Researcher: How does an antibody grip a largely helical surface where positive and negative charges crowd beside a hydrophobic patch? That is the problem at this site on the bacterial toxin RelG.

The target sequence: MAWRAELSPRALKQLSKLDKPTARRIIDYLRETASGEDPRSRGKGLTGNLAGLWRYRVGNYRIIASIEDDELLILAINIDHRSRIYR

The starting antibody Fv: VH: QVQLVQSGAEVKKPGSSVKVSCKASGGDFSLEETSWVRQAPGQGLEYLGEVWPALGILNYNKKFKGRVTITADKSTSTAYMELSSLRSEDTAVYYCARLGLGGLTPELNSAYWGQGTMVTVSS VL: DVVMTQSPLSLPVTLGQPASISCRSSQSLLHNDGNTLLNWFQQRPGQSPRRLIYKVSNRDSGVPDRFSGSGSGTDFTLKISRVEAEDVGVYYCMQDVGDPLTFGQGTKLEIK

The predicted pose of the binder on its target:
Amino acid sequence: MAWRAELSPRALKQLSKLDKPTARRIIDYLRETASGEDPRSRGKGLTGNLAGLWRYRVGNYRIIASIEDDELLILAINIDHRSRIYR
Amino acid sequence: QVQLVQSGAEVKKPGSSVKVSCKASGGDFSLEETSWVRQAPGQGLEYLGEVWPALGILNYNKKFKGRVTITADKSTSTAYMELSSLRSEDTAVYYCARLGLGGLTPELNSAYWGQGTMVTVSS
Amino acid sequence: DVVMTQSPLSLPVTLGQPASISCRSSQSLLHNDGNTLLNWFQQRPGQSPRRLIYKVSNRDSGVPDRFSGSGSGTDFTLKISRVEAEDVGVYYCMQDVGDPLTFGQGTKLEIK
Repeated sequence: MAWRAELSPRALKQLSKLDKPTARRIIDYLRETASGEDPRSRGKGLTGNLAGLWRYRVGNYRIIASIEDDELLILAINIDHRSRIYR
Repeated sequence: QVQLVQSGAEVKKPGSSVKVSCKASGGDFSLEETSWVRQAPGQGLEYLGEVWPALGILNYNKKFKGRVTITADKSTSTAYMELSSLRSEDTAVYYCARLGLGGLTPELNSAYWGQGTMVTVSS
Repeated sequence: DVVMTQSPLSLPVTLGQPASISCRSSQSLLHNDGNTLLNWFQQRPGQSPRRLIYKVSNRDSGVPDRFSGSGSGTDFTLKISRVEAEDVGVYYCMQDVGDPLTFGQGTKLEIK
């Protein structure tokens, strides 16, 4: 079965503030990840307060996603600029 | 497998407006840009602007000083370009296109062009 | 606006011979994500344009390997190793780093 990628209203708003090539790369990364067999083959599972969520990286950006197995859905919920400060 | 099908040719008088439609099939209309490019007879390609429906992004070439209005209807997967205050130098073939830049894979980074819509502006 | 300057504007070529088209930009086309956003399009007589090359040197699906792209920064080249009759048309470079998108003037390739 094929996975699909969607973006929350928050993630869409965050993308709209990025320059076009960067926004396109992030969206295409999510769509490519959904076109594969396993959305968890990339990125890392999060722990602590964010347990159950998944994190992907595209360039200097971090994508927080909910992987919803019952719906075969990768839902991007937050997109944020990486920094060495945010370790 | 993306197809872009445009509305038919138009003959317009100076000072009027024209609205060209571009219906997409295949791909993901909401998550992909639709760009508008024109070509006057015997001339090169000129970018007018674009819409990215999911992001609510509209970009316009400022050369046209607000004469261009680009919209999209997600429910019909159709983009529109309207050019107002037409002049004879606006006579051109108008294309919609997906230019496909910035993607991570060739399949998602494909470029497609509509068949073109001839707009003739004459008095 | 980023100005894209092609040369030559007219390129008569003997069948089977190589062809080379230059494109120069008024500013670097390197995006801060590491990609150089320079593309080449072909427009055959009476047809819509089609993309040949994206990101300087990547051939689109179905584009023969006799087409190759190269360059960096502000200077770019499209080469056809052996021109065929079907290669007749106008070739455009395009950039997507600056706003608005801009094209070169076009290079008309003809068989002499």

Modeller: All the structures and binding effects here are computed predictions, not laboratory measurements. Numbering runs sequentially along each chain.

At the start, VH Glu32, Glu33 and Glu50 and VL Asp33 and Asp96 meet the target's basic residues Lys20, Arg24, Arg25 and Arg31. VH Leu31, Trp52 and Leu55 gather around target Ile27, while CDR-H3 lies along target Asp28 and Glu32. Each round is compared with the incumbent, the best design so far.

Researcher: What comes of VH Gly103 to Arg with VL Asp33 to Glu?

Modeller: The pair is expected to reduce affinity sharply. VH Gly103 only grazes target Asp28, and VL Asp33 forms a salt bridge with target Arg25. Arginine may crowd the loop, or the longer acid may misplace its charge, but the variant has no reliable pose to show either.

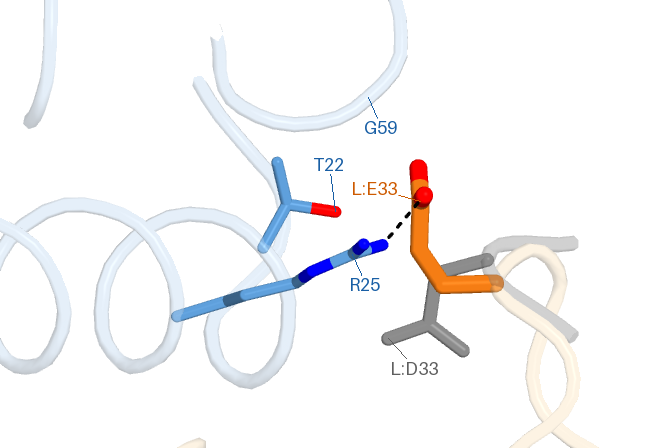
VL Asp33 to Glu, with the old side chain gray, the new one orange, and target Thr22, Arg25 and Gly59 blue. Throughout, dashed lines are the polar contacts of just the one model drawn; the text follows the consensus of the predictions, so the two can differ.

Researcher: And VH Glu50 to Asp with VH Leu101 to Glu?

Modeller: These are also expected to reduce affinity greatly. VH Glu50 pairs with target Lys20, and the VH Leu101 backbone hydrogen-bonds to target Arg24. The shorter aspartate might not reach the lysine, though the new geometry is uncertain and either mutation could be responsible.

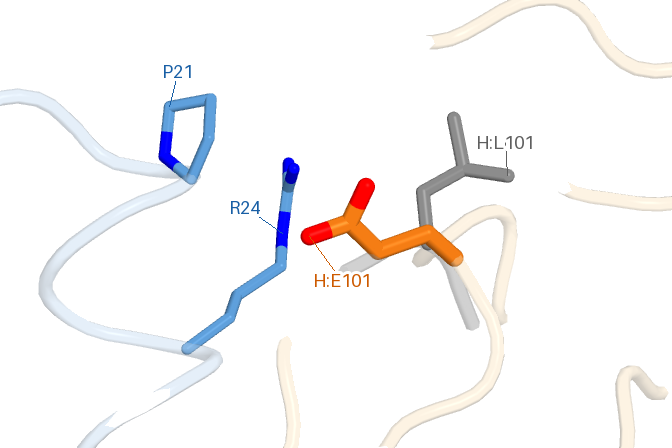
VH Leu101 to Glu, with target Pro21 and Arg24.

Researcher: What about VH Glu32 to Gly alone?

Modeller: A large reduction in affinity is expected. This CDR-H1 glutamate lies against target Arg31 and forms a salt bridge with it. Glycine can do neither, and no dependable pose emerges, so I infer that this charge pair helps anchor the antibody.

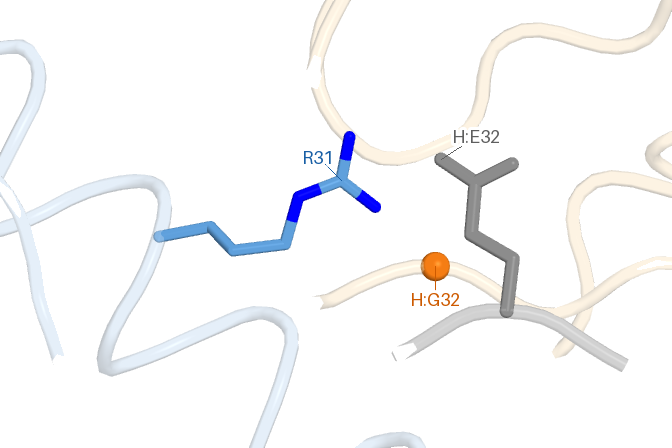
VH Glu32 to Gly, with target Arg31.

Researcher: How do VH Leu31 to Asp and VL Asn32 to His fare?

Modeller: They are expected to reduce affinity steeply. VH Leu31 rests on target Ile27, whereas VL Asn32 hardly reaches target Thr22. Placing a charge against a hydrophobic side chain is a plausible cost, but the variant's placement is unclear and the histidine may contribute.

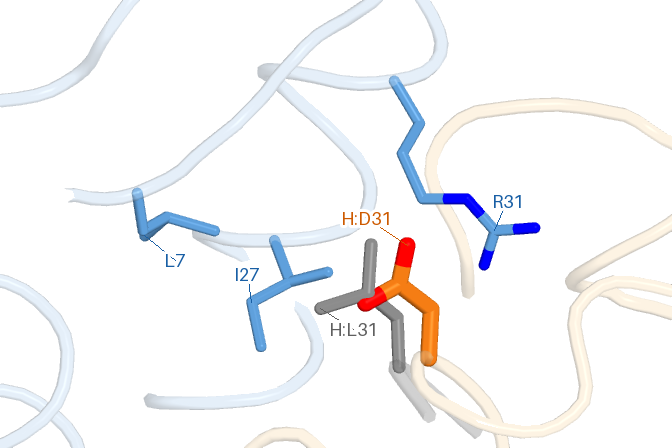
VH Leu31 to Asp, laid onto the earlier design's pose, with target Leu7, Ile27 and Arg31.

Researcher: What about VH Leu104 to Tyr with VH Leu108 to Met?

Modeller: This round is expected to reduce affinity. In CDR-H3, Leu104 contacts target Tyr29, and Leu108 spans target Asp28, Arg31 and Glu32. A bulkier ring and a more flexible chain may fit less well, although no trustworthy pose supports that reading.

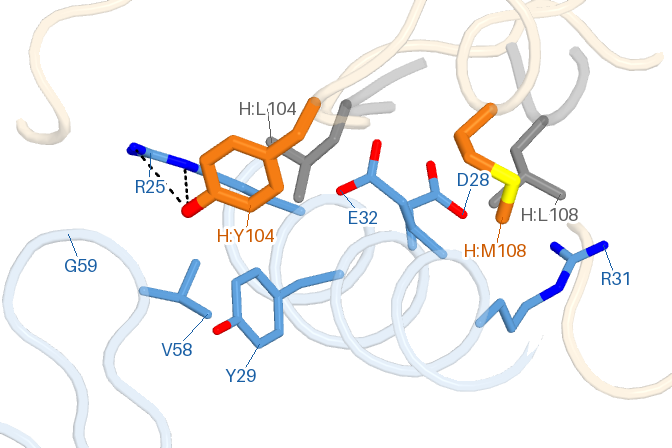
VH Leu104 to Tyr and Leu108 to Met, with target residues including Asp28, Tyr29, Arg31 and Glu32.

Researcher: And VH Leu101 to Gly with VL His31 to Phe?

Modeller: Reduced affinity is expected, so the start remains the incumbent. VL His31, in CDR-L1, hydrogen-bonds to target Asp19 and leans on target Pro21. Phenylalanine cannot make that bond, while glycine could in principle keep the VH backbone bond to target Arg24. The variant's own contacts are unresolved.

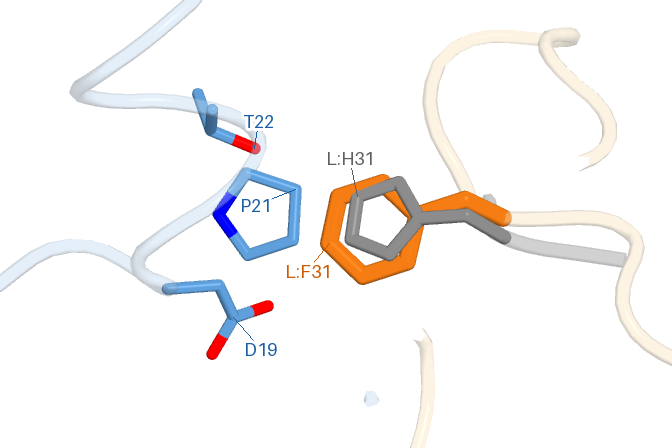
VL His31 to Phe, with target Asp19, Pro21 and Thr22.

Researcher: What comes of VH Ile57 to Lys with VH Leu108 to Phe?

Modeller: Together they are expected to enhance affinity greatly, and both enter the incumbent. Where VH Ile57 only brushes target Ser16, lysine lies against it and hydrogen-bonds to the backbone of target Ser16 and Leu18. VH Phe108 covers target Arg31, Glu32 and Ser35, giving up leucine's contact with target Asp28. An amine suits backbone carbonyls, and a broad ring suits the carbon stems of charged residues, so either could supply the gain.

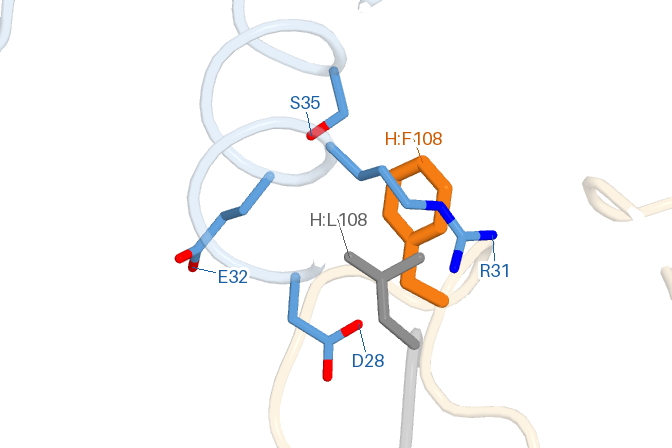
VH Leu108 to Phe, with target Asp28, Arg31, Glu32 and Ser35.

Researcher: From there, what about VH Lys57 to Ser with VH Leu101 to Phe?

Modeller: That is expected to reduce affinity severely. Serine is probably too short for lysine's bonds to the target backbone, and phenylalanine may not fit where VH Leu101 now presses on target Arg24. With no settled pose, I cannot separate the two.

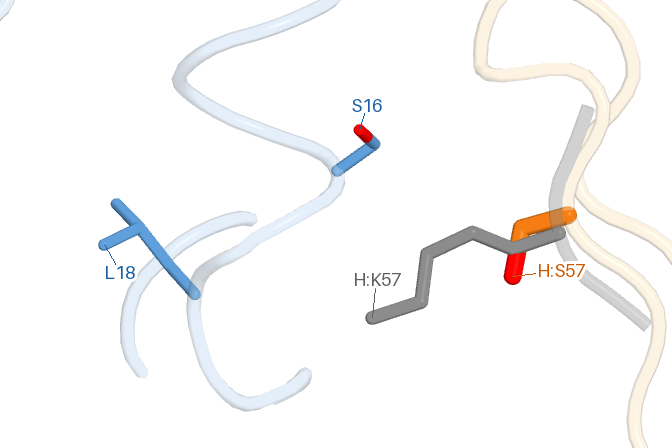
VH Lys57 to Ser, with target Ser16 and Leu18.

Researcher: And VH Leu101 to Gly with VL Asn32 to Asp?

Modeller: This pair is expected to enhance affinity, and both are carried forward. Glycine keeps only a trace of leucine's contact with target Arg24, and aspartate loses asparagine's faint touch on target Thr22, so these contacts do not explain the gain. Loop freedom or added negative charge near a basic surface might. The same glycine appears in an earlier losing pair, so its partner or background seems to matter.

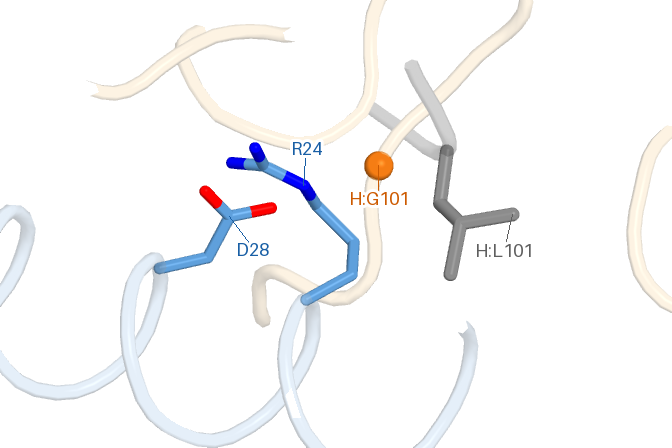
VH Leu101 to Gly, with target Arg24 and Asp28.

Researcher: How do VH Gly102 to Ile and VH Gly103 to Asp fare?

Modeller: They are expected to reduce affinity. Isoleucine turns glancing contacts into packing against target Pro21, Arg24 and Arg25, and aspartate pairs with target Arg25. However, hydrogen bonds disappear from VH Gly103 to target Asp28, VH Leu31 to target Arg24, and VH Thr105 to target Glu32. The glycines may permit a fit worth more than the added contacts.

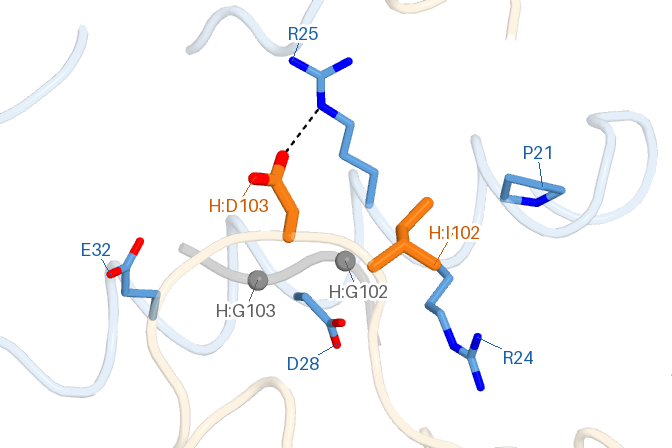
VH Gly102 to Ile and Gly103 to Asp, with target Pro21, Arg24, Arg25, Asp28 and Glu32.

Researcher: What about VH Asp28 to Gln with VH Gly103 to Phe?

Modeller: Again, a reduction in affinity is expected. VH position 28 trades a marginal contact with target Arg31 for one with target Ala5. Phenylalanine lies against target Arg25 and Asp28 but lacks glycine's backbone bond to the latter. Even with extra packing from VH Leu55 and Leu104 the design loses, consistent with a preference for glycine at VH 103, though that mutation is not isolated.

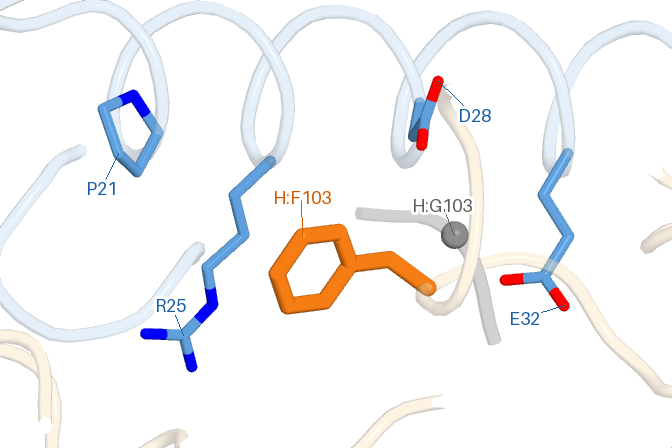
VH Gly103 to Phe, with target Pro21, Arg25, Asp28 and Glu32.

Researcher: And VH Leu104 to Val with VL Asp33 to Glu?

Modeller: Affinity is expected to stay about the same, and the incumbent stands. Valine keeps the backbone bond to target Glu32 without leucine's packing there. VL Glu33 loses the salt bridge to target Arg25, while VL His31 gains contact with target Thr22. The lost contacts seem dispensable or compensated, which casts more suspicion on VH Arg103 in the first round.

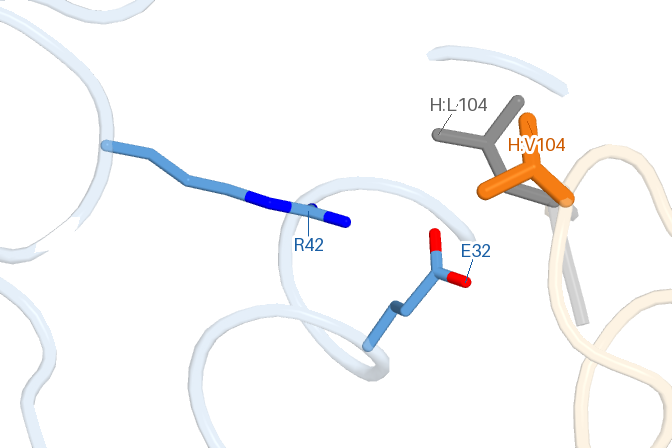
VH Leu104 to Val, with target Glu32 and Arg42.

Researcher: What comes of VH Leu104 to Arg with VL His31 to Tyr?

Modeller: The combination is expected to reduce affinity. Tyrosine keeps the hydrogen bond to target Asp19 and the contact with target Pro21, and adds a bond to target Thr22. Arginine, despite its complementary charge, loses both the packing and the backbone bond to target Glu32. Since valine keeps that bond, its loss is a plausible cause.

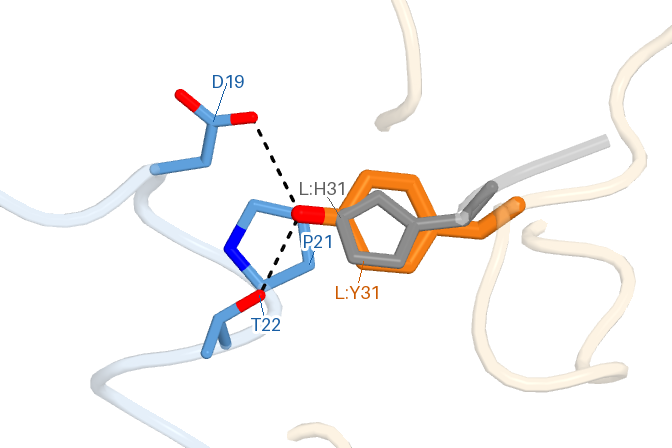
VL His31 to Tyr, with target Asp19, Pro21 and Thr22.

Researcher: What about VL Asp60 to Ala alone?

Modeller: It is expected to enhance affinity and joins the incumbent. Neither residue at this CDR-L2 position makes lasting contact with the target. Elsewhere, VH Leu31 gains packing against target Leu7, but any link is indirect and the contacts leave the mechanism open.

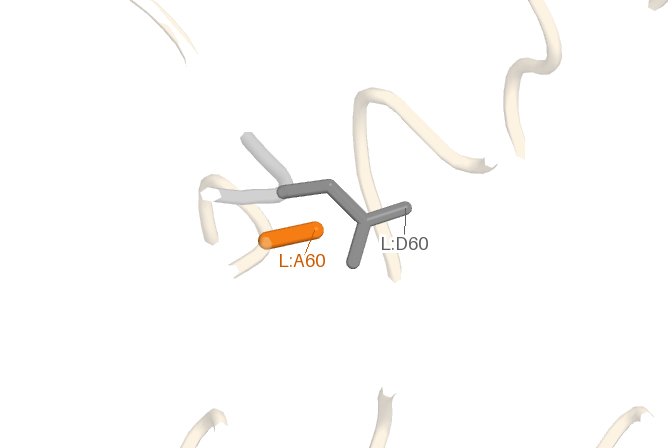
VL Asp60 to Ala, with no target residue close enough to be drawn.

Researcher: And VH Ala54 to Glu with VL Val97 to Thr?

Modeller: These are expected to reduce affinity. Glutamate presses on target Leu12, which alanine only skims, and threonine makes a faint new contact with target Pro21. VL Asp96 gains a salt bridge to target Lys20 and VH Leu55 reaches target Ile27, but VH Glu33 loses packing against target Lys20 and Arg24. That loss, or a charge beside leucine, may outweigh the gains.

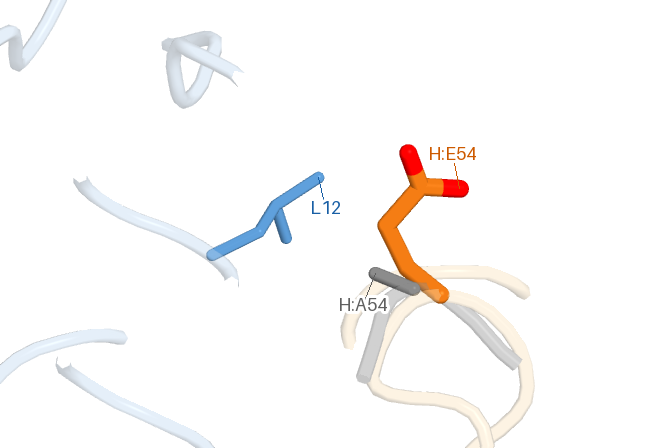
VH Ala54 to Glu, with target Leu12.

Researcher: How do VH Phe108 to Asn and VL Asp33 to Glu fare?

Modeller: Reduced affinity is expected. The ring's coverage of target Arg31, Glu32 and Ser35 gives way to light touches on target Asp28 and Glu32, and VH Thr105 loses its backbone bond to the latter. VL Asp32 takes over the salt bridge to target Arg25 that VL Glu33 drops. Because that glutamate also appears in a neutral round, the missing ring is the likelier cause.

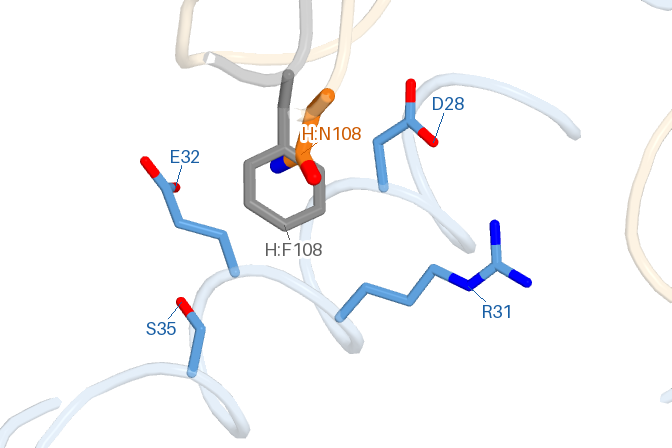
VH Phe108 to Asn, with target Asp28, Arg31, Glu32 and Ser35.

Researcher: What about VH Trp52 to Phe with VL His31 to Phe?

Modeller: They are expected to reduce affinity drastically. VH Trp52, in CDR-H2, spreads across target Ala23, Arg24 and Ile27. A smaller ring may cover less, and VL Phe31 cannot hydrogen-bond to target Asp19. Both remain inferences, since the variant cannot be placed reliably.

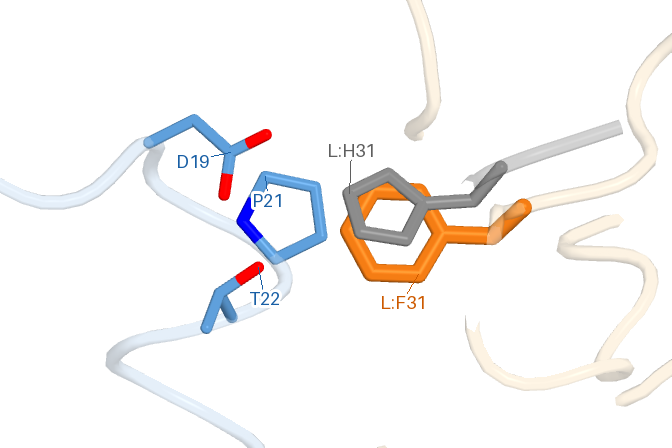
VL His31 to Phe, with target Asp19, Pro21 and Thr22.

Researcher: And VH Phe108 to Glu alone?

Modeller: This mutation is expected to reduce affinity greatly. It replaces the ring's packing with a negative charge near target Asp28 and Glu32. The backbone bonds from VH Gly102 and Leu104 to those acids vanish, as does VH Glu33's packing against target Arg24. Repulsion and lost packing probably unsettle CDR-H3 together.

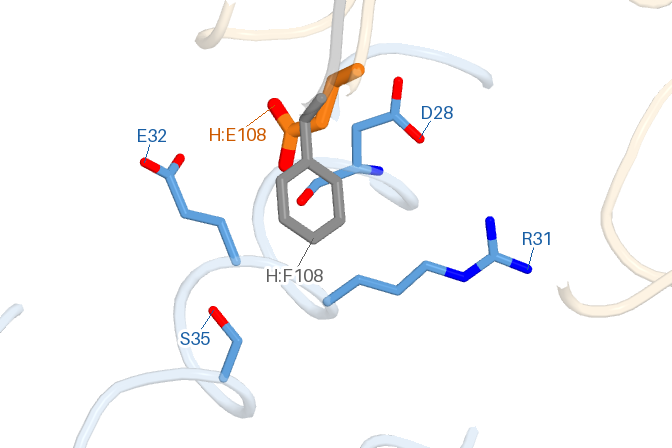
VH Phe108 to Glu, with target Asp28, Arg31, Glu32 and Ser35.

Researcher: Which design ranks highest overall?

Modeller: The one carrying VH Ile57 to Lys, Leu101 to Gly and Leu108 to Phe, with VL Asn32 to Asp and Asp60 to Ala. Its modelled interface is confident, and its predicted affinity is far above the start's.

Its sequence: VH: QVQLVQSGAEVKKPGSSVKVSCKASGGDFSLEETSWVRQAPGQGLEYLGEVWPALGKLNYNKKFKGRVTITADKSTSTAYMELSSLRSEDTAVYYCARLGGGGLTPEFNSAYWGQGTMVTVSS VL: DVVMTQSPLSLPVTLGQPASISCRSSQSLLHDDGNTLLNWFQQRPGQSPRRLIYKVSNRASGVPDRFSGSGSGTDFTLKISRVEAEDVGVYYCMQDVGDPLTFGQGTKLEIK

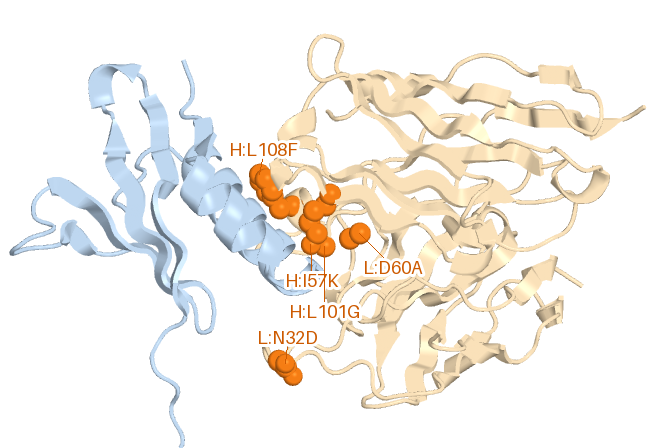
The whole final complex, with the target pale blue, the binder pale orange and side chains that differ from the start as orange spheres.

Researcher: What does this target want from a binder?

Modeller: The predictions favor acids at VH 32, 33 and 50 facing target Arg31, Arg24 and Lys20, and hydrophobic side chains at VH 31, 52 and 55 over the patch around target Leu12 and Ile27. They favor a long hydrogen-bond donor at VH 57, an aromatic ring at VH 108, and a ring at VL 31 that can bond to target Asp19. In CDR-H3, they prefer glycines at 102 and 103, with the backbone from 102 to 105 bonding to target Asp28 and Glu32.

They disfavor acids against the hydrophobic patch or at VH 108, and side chains that add contacts at the expense of those backbone bonds. Among the contact positions, only VH 32 and 108 have support from single mutations; the other preferences rest on paired mutations or modelled contacts.